Mutating a nanobody against the F-box protein At1g48060

The target was the F-box protein At1g48060 from Arabidopsis thaliana. The site considered here combined beta strands and loops, with a mixture of aromatic, polar and charged side chains.

Target sequence: MKPQEEEEKNENMARKRSKSSSSLSIPLDIATDIFLRLPAKSVVRFSCVAKHWSSITTAPYFTNSFETRPNLLFFFKEADRFFVVTVPKPNRRPNESVSHTSSQILDSYQTPYPKHSCFTIKTESVHGLICFQRGTKPIVWNPTMRKFKPLRKPDKSWESLTVFLGYDPLERTHKVVAMPCDKASDECRILTLGSADQESWRTVKTNYKHHPSRGNRKNNYGPCRCINGVLYYLAEIDRHRLIGKFAFLGHSNVKNSLPMWVLEGEKKGEWSTYNFLPLSHYDRRLEFHFKLIGITNDGELIYVPNTVFKTFEVIYIDPIRKTFSLVKYEGVADKGFRQRNGLGEDKPLRGIQYSPNHVETLLSL

Starting nanobody (VHH) sequence: DVQLVESGGGLVQPGGSLRLSCVASGFTFDSYSMGWVRQAPGKGLEWVSDISYSGDTGYADSVKGRFAISRDNAKNTLYLQMNRLKPEDTAVYYCAAEIEIVWDNEWEFDYAGQGTQVTVSS

In silico complex, binder last:
């Protein structure tokens, strides 16, 4: 919907809401419960209809309570367009050690790709938001509301930085954390999203001079996680590596194992090491075509294809139960999808970014 | 030690044909998607063609219908049959494993060869 059309529609709805709000007999708590069960598209559409519905769906209680089931978000650029697709995560409880299933996409859309943008690094999806970097300028994205919000530079003197995204469950706010990345520092900058006045960066001292480890372009599972308001990330101090508080999926020199460090007991910071079977254990032909991008909230390893030809398949591995699940998603990469989106039939989809554990959020940027 | 060694380049007249080969060693060839990128004089890299580990193929619009990619997993060899060559096909052709584009049209590979020159001139 164009901004001008949305504004005119909102003005007409404001006039209707002032007249119809006294005639609507649906109790507020029932309307709230109904809206919390709807897809985000429906909630947005209903918020344009009546003032009291808009007041329900924009209230902090509602936006903090609105959450869909976690899904897999992926997006890519083609020419001057930005394509976004959402697919469902399969059920966690397969009774089989190996399964092959099919599923449909949940949603897709496209939007013009911003000119002169160079989004080289992104964060994980944290409570429905993703943060990109454009050089030293962070950009927050809400894929559900289809909005980007550029943030002020954390520090004008920094030539390079790494951005993290966290969520504080006590304040119920997102925080953007920035650190310089080429030299060890004991300072970082933190910005709280959704400030009523003006969002600003504050300086916070860390316990150690360090710098975050930078992933490469193929390492999309990221060196960071936010767990119960605690940001965990991989870092280095001089020539020594320091593993911050996070679950880390490492690369092992042992060919038949994949190490994972898991935080045991959040209060003590104790870590357990687990060695999991690599993808080649389940199917040797898939390991180098698929990349590990992360872990579901249910503890499953997620492998995605590097390049998508005619079928889109995602592999989920439960490393504890040792189960292997391959899901073919219909409605993406096929002839129909390509035709509807003006994509070439013979060009593989590539440059795809993935965000597991994505939930829909109505947070206004 | 991973190696990709291209061969089959050369000078050819417009309308002619060439067959490029790429012999791979040091990795499990049949588990990789393989392909070709090229670089014309003074220009950036351009994707030409891919073949997945399972045999699915893809082609750039500029070469579709003229080029054919194939692989022989028993010989760890990737091929590119180039027919009806045009002067604009002049480039160094690189064999690459797991061709991916990052945003802003930069290309990445797990592995790439040193390239073979193809020159199409009258």
């Amino acid at each position: 919907m164009k901004p001008q059309e949305e504004e005119e529609k909102n003005e007409n709805m404001a006039r209707k809401r002032s007249k119809s709000s006294s005639s609507l007999s649906i109790p507020l708590d029932i309307a709230t419960d109904i809206f919390l069960r709807l897809p985000a598209k429906s909630v947005v559409r209903f918020s344009c209809v009546a003032k009291h519905w808009s007041s329900i769906t924009t209230a902090p209680y509602f936006t903090n309570s609105f959450e869909t089931r976690p899904n897999l978000l992926f997006f890519f650029k083609e020419a001057d367009r930005f394509f976004v697709v959402t697919v469902p995560k399969p059920n966690r409880r397969p009774n089989e050690s190996v399964s092959h299933t099919s599923s449909q996409i949940l949603d897709s859309y496209q939007t013009p790709y911003p000119k002169h943008s160079c989004f080289t690094i992104k964060t994980e999806s944290v409570h429905g938001l993703i943060c990109f970097q454009r050089g030293t300028k962070p950009i927050v994205w809400n894929p559900t509301m289809r909005k980007f919000k550029p943030l002020r530079k954390p520090d004008k003197s920094w030539e390079s930085l790494t951005v993290f995204l966290g969520y504080d469950p006590l304040e119920r706010t997102h925080k953007v954390v920035a650190m310089p990345c080429d030299k060890a520092s004991d300072e970082c900058r933190i910005l709280t999203l959704g400030s009523a006045d003006q969002e600003s960066w504050r300086t916070v001292k860390t316990n150690y001079k360090h710098h975050p480890s930078r992933g490469n372009r193929k390492n999309n599972y990221g060196p960071c996680r936010c767990i119960n308001g605690v940001l965990y990330y991989l870092a280095e101090i001089d020539r020594h590596r320091l593993i911050g508080k996070f679950a880390f999926l490492g690369h092992s020199n042992v060919k038949n194992s994949l190490p994972m460090w898991v935080l045991e007991g959040e209060k003590k910071g104790e870590w357990s090491t687990y060695n999991f079977l690599p993808l080649s254990h389940y199917d040797r032909r898939l390991e180098f075509h698929f990349k590990l991008i992360g872990i579901t909230n249910d503890g499953e390893l997620i492998y995605v294809p590097n390049t998508v030809f005619k079928t889109f398949e995602v592999i989920y591995i439960d490393p504890i139960r040792k189960t292997f699940s391959l899901v073919k998603y219909e409605g993406v990469a096929d002839k129909g999808f390509r035709q509807r989106n003006g994509l070439g039939e013979d060009k593989p989809l590539r440059g795809i970014q993935y965000s597991p554990n994505h939930v829909e959020t109505l947070l206004s940027l | 030690d991973v190696q990709l060694v291209e061969s089959g380049g050369g000078l050819v007249q417009p309308g002619g044909s060439l067959r490029l080969s790429c012999v791979a060693s040091g990795f499990t060839f049949d588990s990789y998607s393989m392909g070709w990128v090229r670089q014309a004089p003074g220009k950036g890299l351009e994707w030409v063609s891919d073949i997945s580990y399972s045999g699915d193929t893809g082609y750039a619009d500029s070469v579709k219908g003229r080029f054919a990619i194939s692989r022989d997993n028993a010989k760890n060899t990737l091929y590119l049959q180039m027919n009806r060559l045009k002067p604009e096909d002049t480039a160094v052709y690189y064999c690459a494993a797991e061709i991916e584009i990052v945003w802003d049209n930069e290309w990445e590979f797990d592995y790439a060869g040193q390239g073979t020159q193809v020159t199409v001139s009258s």

Every structure here was predicted, and every binding outcome was computed from those models rather than measured. Residues are numbered sequentially along each chain, not by an antibody scheme. Each trial mutated the parent sequence, meaning the best design so far, and was compared with it.

Trial 1 introduced S31Y and I99Y. The starting nanobody could not be placed reliably on the target, so neither Ser31 nor Ile99 had assignable contacts. The pair was predicted to be deleterious and was dropped. The variant's placement was also uncertain, leaving no contacts to explain the result.

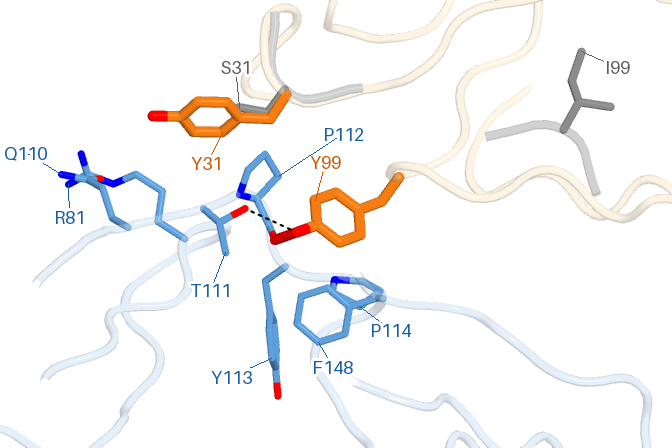
S31Y and I99Y near target Tyr113, Pro114 and Phe148, with the old binder laid onto the new pose, old side chains in gray, new ones in orange and target residues in blue. The close-ups each come from a single predicted structure, whose polar contacts are dashed; the description keeps to bonds found in a majority of the models.

Trial 2 applied T28I and V102T, again at positions without assignable contacts. These mutations were predicted to strengthen binding greatly, and the variant became the parent sequence. The nanobody now took a defined position, yet its Ile28 only grazed target Arg284, and Thr102 had no consistent partner. An indirect effect on loop shape was possible, but the contacts did not account for the gain.

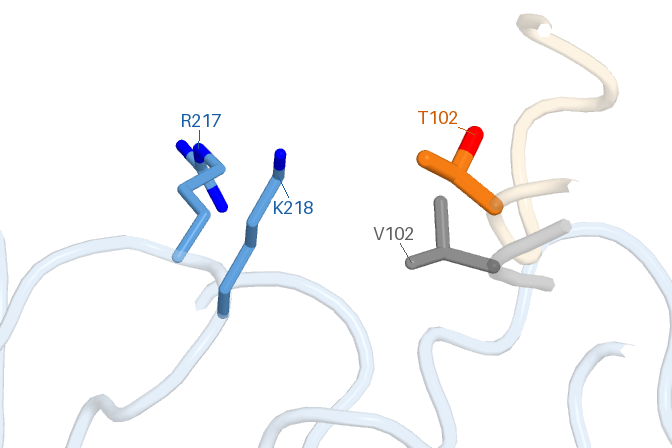
V102T with target Arg217 and Lys218.

Trial 3 combined D56V, T57R, Y59W and N105Q. Binder Asp56 had rested against target Phe309, which Thr57 brushed. Binder Tyr59 had shared a backbone hydrogen bond with target Asp346, and Asn105 had just reached target Lys77. The set was predicted to be severely damaging and was discarded. No reliable binding geometry remained. Disturbing the stretch facing Phe309 and Asp346 may have been responsible, though no single mutation could be blamed.

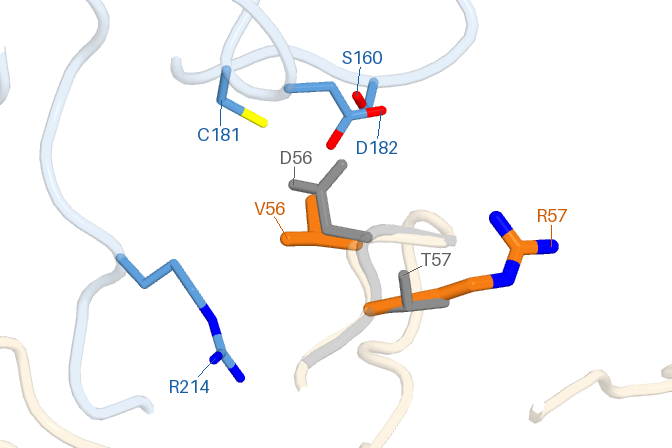
D56V and T57R near target Ser160, Cys181, Asp182 and Arg214, with the old binder laid onto the new pose.

Trial 4 made I28T, D50E, E98Q, D104E and N105G. Binder Asp50 had lain against target Phe309 and formed a salt bridge with Arg350, while binder Glu98 had hydrogen-bonded to target Asn306. Binder Ile28 and Asn105 had grazed target Arg284 and Lys77 respectively, and Asp104 had lacked a steady partner. The combination was expected to enhance affinity, and all five mutations were carried forward.

In the new model, Glu50 preserved the aspartate's interactions, Gln98 met target Phe288 and hydrogen-bonded to its backbone, and Glu104 paired with target Arg217. The restored Thr28 still grazed Arg284, and Gly105 had no stable contact. Binder Tyr53 engaged target Arg285 and binder Glu100 settled against target Asn306, while hydrogen bonds to target Thr307 and Gly351 were lost. A better fit along the loop bearing Arg285 and Phe288 may have helped, but the credit belonged to the group.

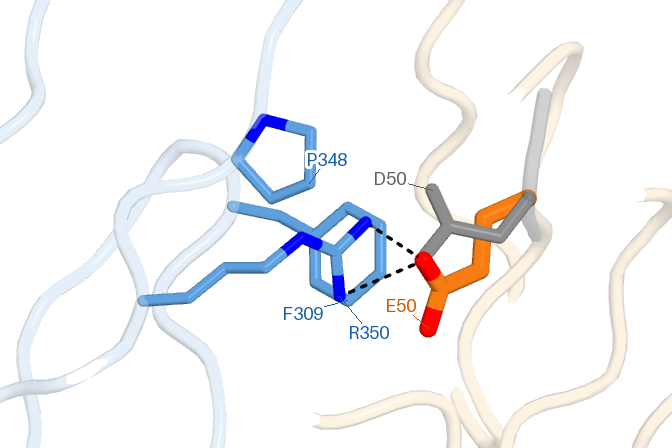
D50E with target Phe309, Pro348 and Arg350.

Trial 5 paired S31D with E50V. Binder Ser31 had sat against target Phe288, and Glu50 had engaged target Phe309 and Arg350. The pair was predicted to weaken binding sharply and was not kept. The nanobody lost its defined position. Valine could not form the salt bridge, and aspartate would have put a charge beside an aromatic ring, so either mutation could have contributed.

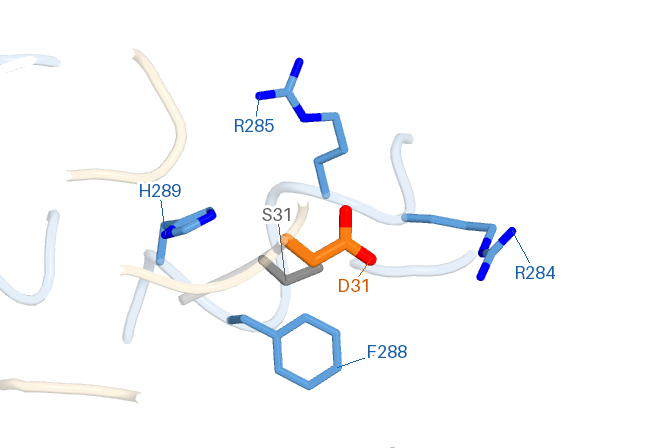
S31D with target Arg284, Arg285, Phe288 and His289.

Trial 6 tested S54Y and W103V. Binder Ser54 had lightly touched target Arg285. Binder Trp103 had nestled among target Phe75, Phe76, Lys77, Phe82 and Gln353, with hydrogen bonds to Lys77 and the Phe119 backbone. The mutations were expected to reduce affinity, and the parent sequence stood. Tyr54 leaned on target His289, while Val103 reached only target Thr120 and Gln353. A small valine probably could not fill the aromatic pocket as the indole had, and new contacts with target Thr307, Lys310 and Asp346 apparently did not compensate.

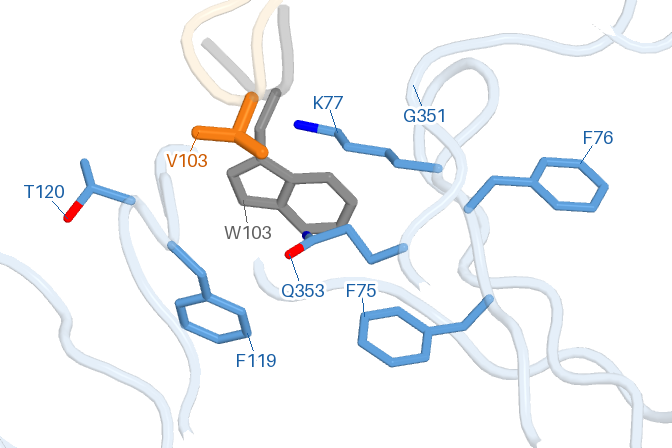
W103V with target Phe75, Phe76, Lys77, Phe119, Thr120 and Gln353.

Trial 7 made E50D and E100Q. Binder Glu50 had contacted target Phe309 and Arg350, and Glu100 had rested on target Asn306. The pair was predicted to be slightly beneficial and entered the parent sequence. Asp50 kept both partners, showing that either acid could form the modelled salt bridge. Gln100 stayed against Asn306 and added a hydrogen bond to target Thr307, while binder Asp56 met target Lys310. These additions may have supplied the small gain.

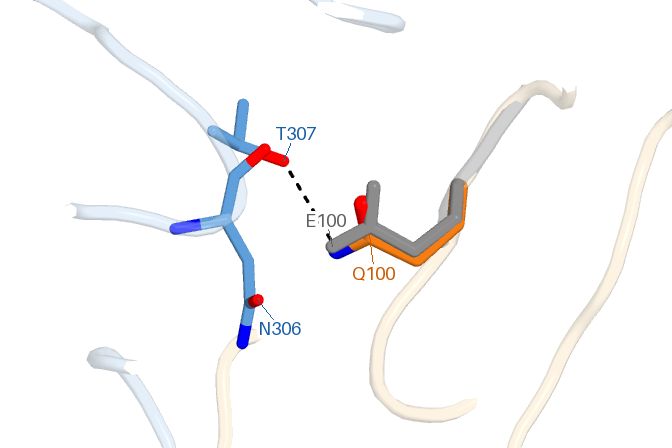
E100Q with target Asn306 and Thr307.

Trial 8 tested E108T alone. Binder Glu108 had only skimmed target Lys218. The mutation was predicted to be neutral and was not adopted. Thr108 found no regular partner, while binder Glu104 came against target Phe119. The glancing contact with the lysine had apparently contributed little, despite the opposite charges.

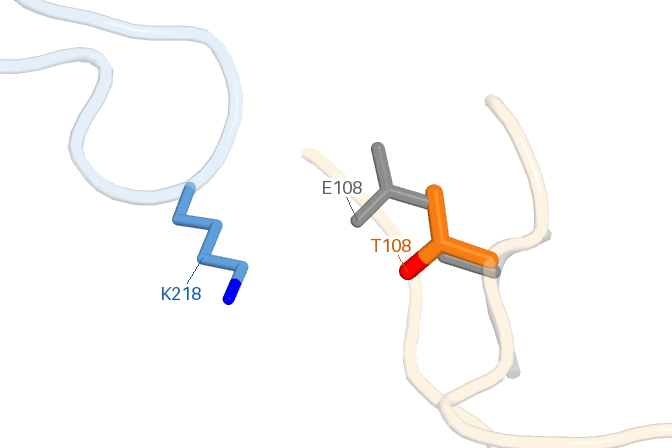
E108T with target Lys218.

Trial 9 introduced Y32W, where the binder's tyrosine had lain against target Phe288. This was predicted to weaken binding, so tyrosine stayed. Trp32 still met Phe288, and binder Glu104 formed a salt bridge with target Arg217, but binder Trp47 and Asp56 lost contact with target Arg350 and Lys310 respectively. The larger ring may have shifted the nanobody enough to loosen other parts of the interface.

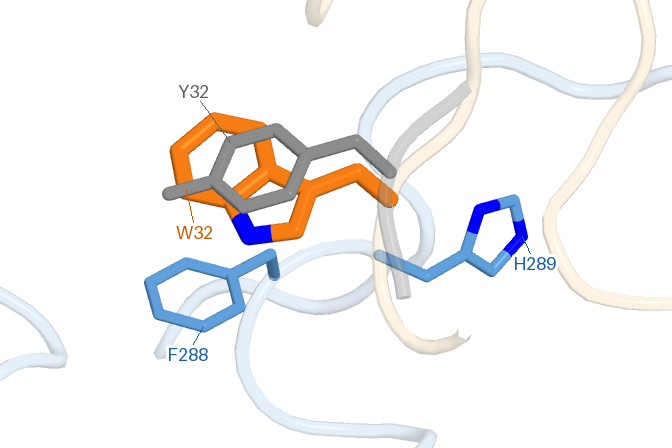
Y32W with target Phe288 and His289.

Trial 10 made S54R, replacing a binder serine that by then had no consistent target contact. The mutation was predicted to be slightly advantageous and joined the parent sequence. Arg54 formed a salt bridge with target Glu313, although binder Asp56 lost target Lys310. The long, positive side chain probably helped by reaching an acid beyond the range of serine.

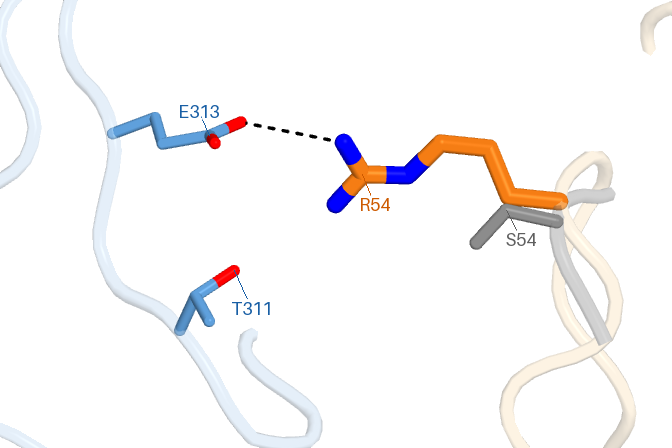
S54R with target Thr311 and Glu313.

Trial 11 combined S33V, Q100E and E108Q. Binder Ser33 had brushed target His289 and Phe309, Gln100 had engaged target Asn306 and Thr307, and Glu108 had skimmed target Lys218. The set was predicted to be deleterious and was dropped. Val33 pressed against His289 and Phe309, Glu100 kept Asn306 but traded Thr307 for a salt bridge with Lys218, and Gln108 grazed target Arg217. Binder Asp30 and Ser31 also gained hydrogen bonds. The contacts gave no clear reason for the loss, though crowding by valine was one possibility.

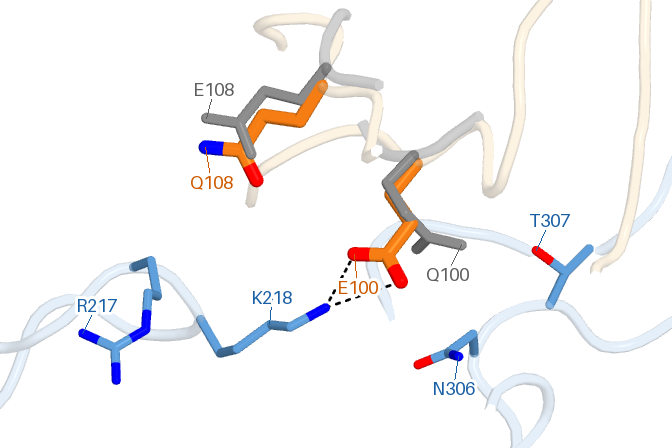
Q100E and E108Q with target Arg217, Lys218, Asn306 and Thr307.

Trial 12 paired R54Y with Q100E. Binder Arg54 had bridged to target Glu313, and Gln100 had contacted target Asn306 and Thr307. These mutations were expected to reduce affinity and were rejected. Tyr54 merely brushed target His289 and Phe309, whereas Glu100 kept both partners and added a hydrogen bond to the Thr307 backbone. The missing salt bridge therefore seemed the likelier cause.

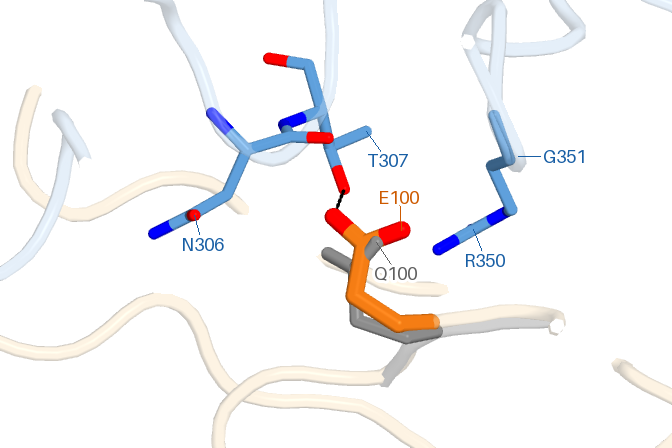
Q100E with target Asn306, Thr307, Arg350 and Gly351.

Trial 13 made Q98H, Q100E and E108Q. Binder Gln98 had held target Phe288, Gln100 had met target Asn306 and Thr307, and Glu108 had just reached target Lys218. The set was predicted to be tolerated without benefit, leaving the parent sequence unchanged. His98 lay against Asn306 and hydrogen-bonded to it, Glu100 only grazed target Asn306 and Arg350, and Gln108 had no steady partner. Binder Tyr53 gained a backbone hydrogen bond to target Arg285. The gains and losses apparently balanced.

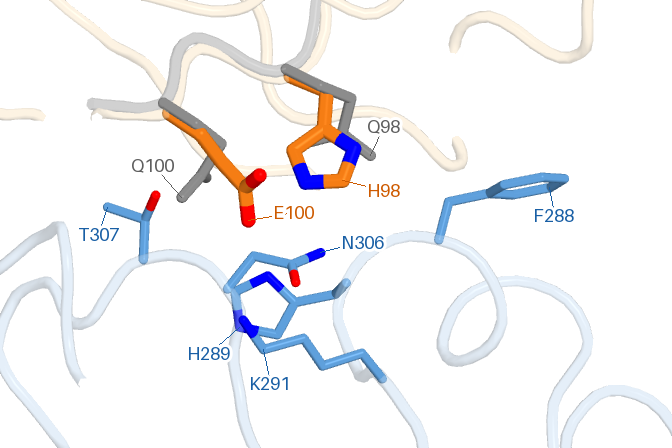
Q98H and Q100E with target Phe288, His289, Asn306 and Thr307.

Trial 14 tested Q100E and E108T, replacing the glutamine beside target Asn306 and Thr307 and the glutamate near target Lys218. The pair was predicted to be neutral and was not retained. Glu100 reproduced the glutamine's contacts, and Thr108 made no lasting ones. Since E108T alone had also changed little, position 100 seemed to accept either an amide or an acid.

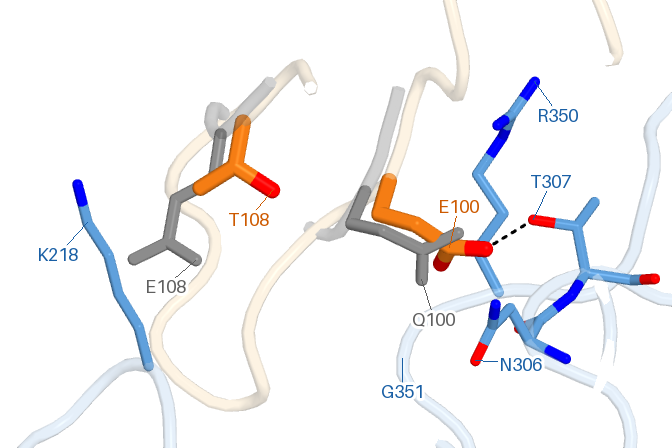
Q100E and E108T with target Lys218, Asn306, Thr307 and Arg350.

Trial 15 combined D30S with Q100E and E108T. Binder Asp30 had lightly touched target Arg285, while Gln100 and Glu108 had the partners just described. The set was predicted to be deleterious, with some doubt, and was not kept. Ser30 had no stable contact, Glu100 held Asn306 and Thr307, and Thr108 brushed target Arg217. Contacts were also gained with target His289 and Lys310. Comparison with trial 14 pointed tentatively to D30S, perhaps through lost attraction to Arg285.

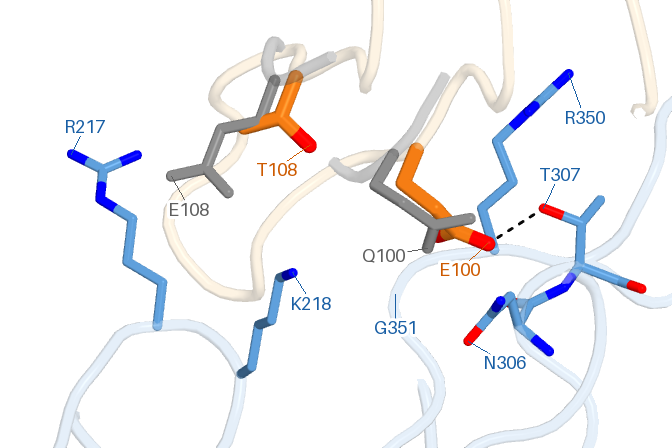
Q100E and E108T with target Arg217, Lys218, Asn306 and Thr307.

The best design came from trial 10 and was predicted to bind far better than the start, although its modelled interface was only moderately certain. It carried S54R, E98Q, E100Q, V102T, D104E and N105G.

Final sequence: DVQLVESGGGLVQPGGSLRLSCVASGFTFDSYSMGWVRQAPGKGLEWVSDISYRGDTGYADSVKGRFAISRDNAKNTLYLQMNRLKPEDTAVYYCAAQIQITWEGEWEFDYAGQGTQVTVSS

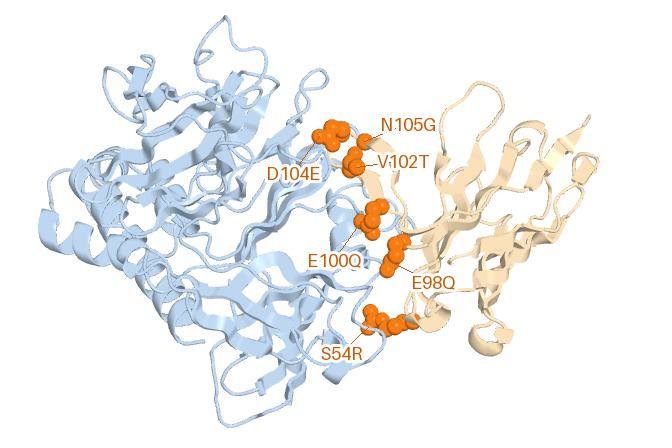
The whole final complex, with the target in pale blue, the binder in pale orange and side chains differing from the start as orange spheres.

Overall, the predictions favored a large aromatic residue at binder position 103, where tryptophan sat among target Phe75, Phe76, Phe82, Tyr113 and Phe119. They also favored matched charges: an acid at 50 facing target Arg350 and, more modestly, arginine at 54 facing target Glu313. Binder Trp47, Ile101 and Trp107 surrounded Arg350, binder Ser52 and Asp56 covered target Phe309, and binder Tyr59 and Lys64 held target Asp346. Along the target loop from Arg285 to His289, the preferred design used a small Ser31, aromatic Tyr32 and Tyr53, and a polar Gln98. Position 100 suited a hydrogen-bonding side chain, while 108 was permissive. Thr102, Glu104 and Gly105 arrived in favorable combinations, but their separate roles remained unresolved.

The predictions argued against enlarging Tyr32 to tryptophan, and against combinations that shrank Trp103, removed the acid at 50, put tyrosine at 54 or rewrote positions 56, 57 and 59. Preserving these anchors appeared to matter more than adding contacts elsewhere.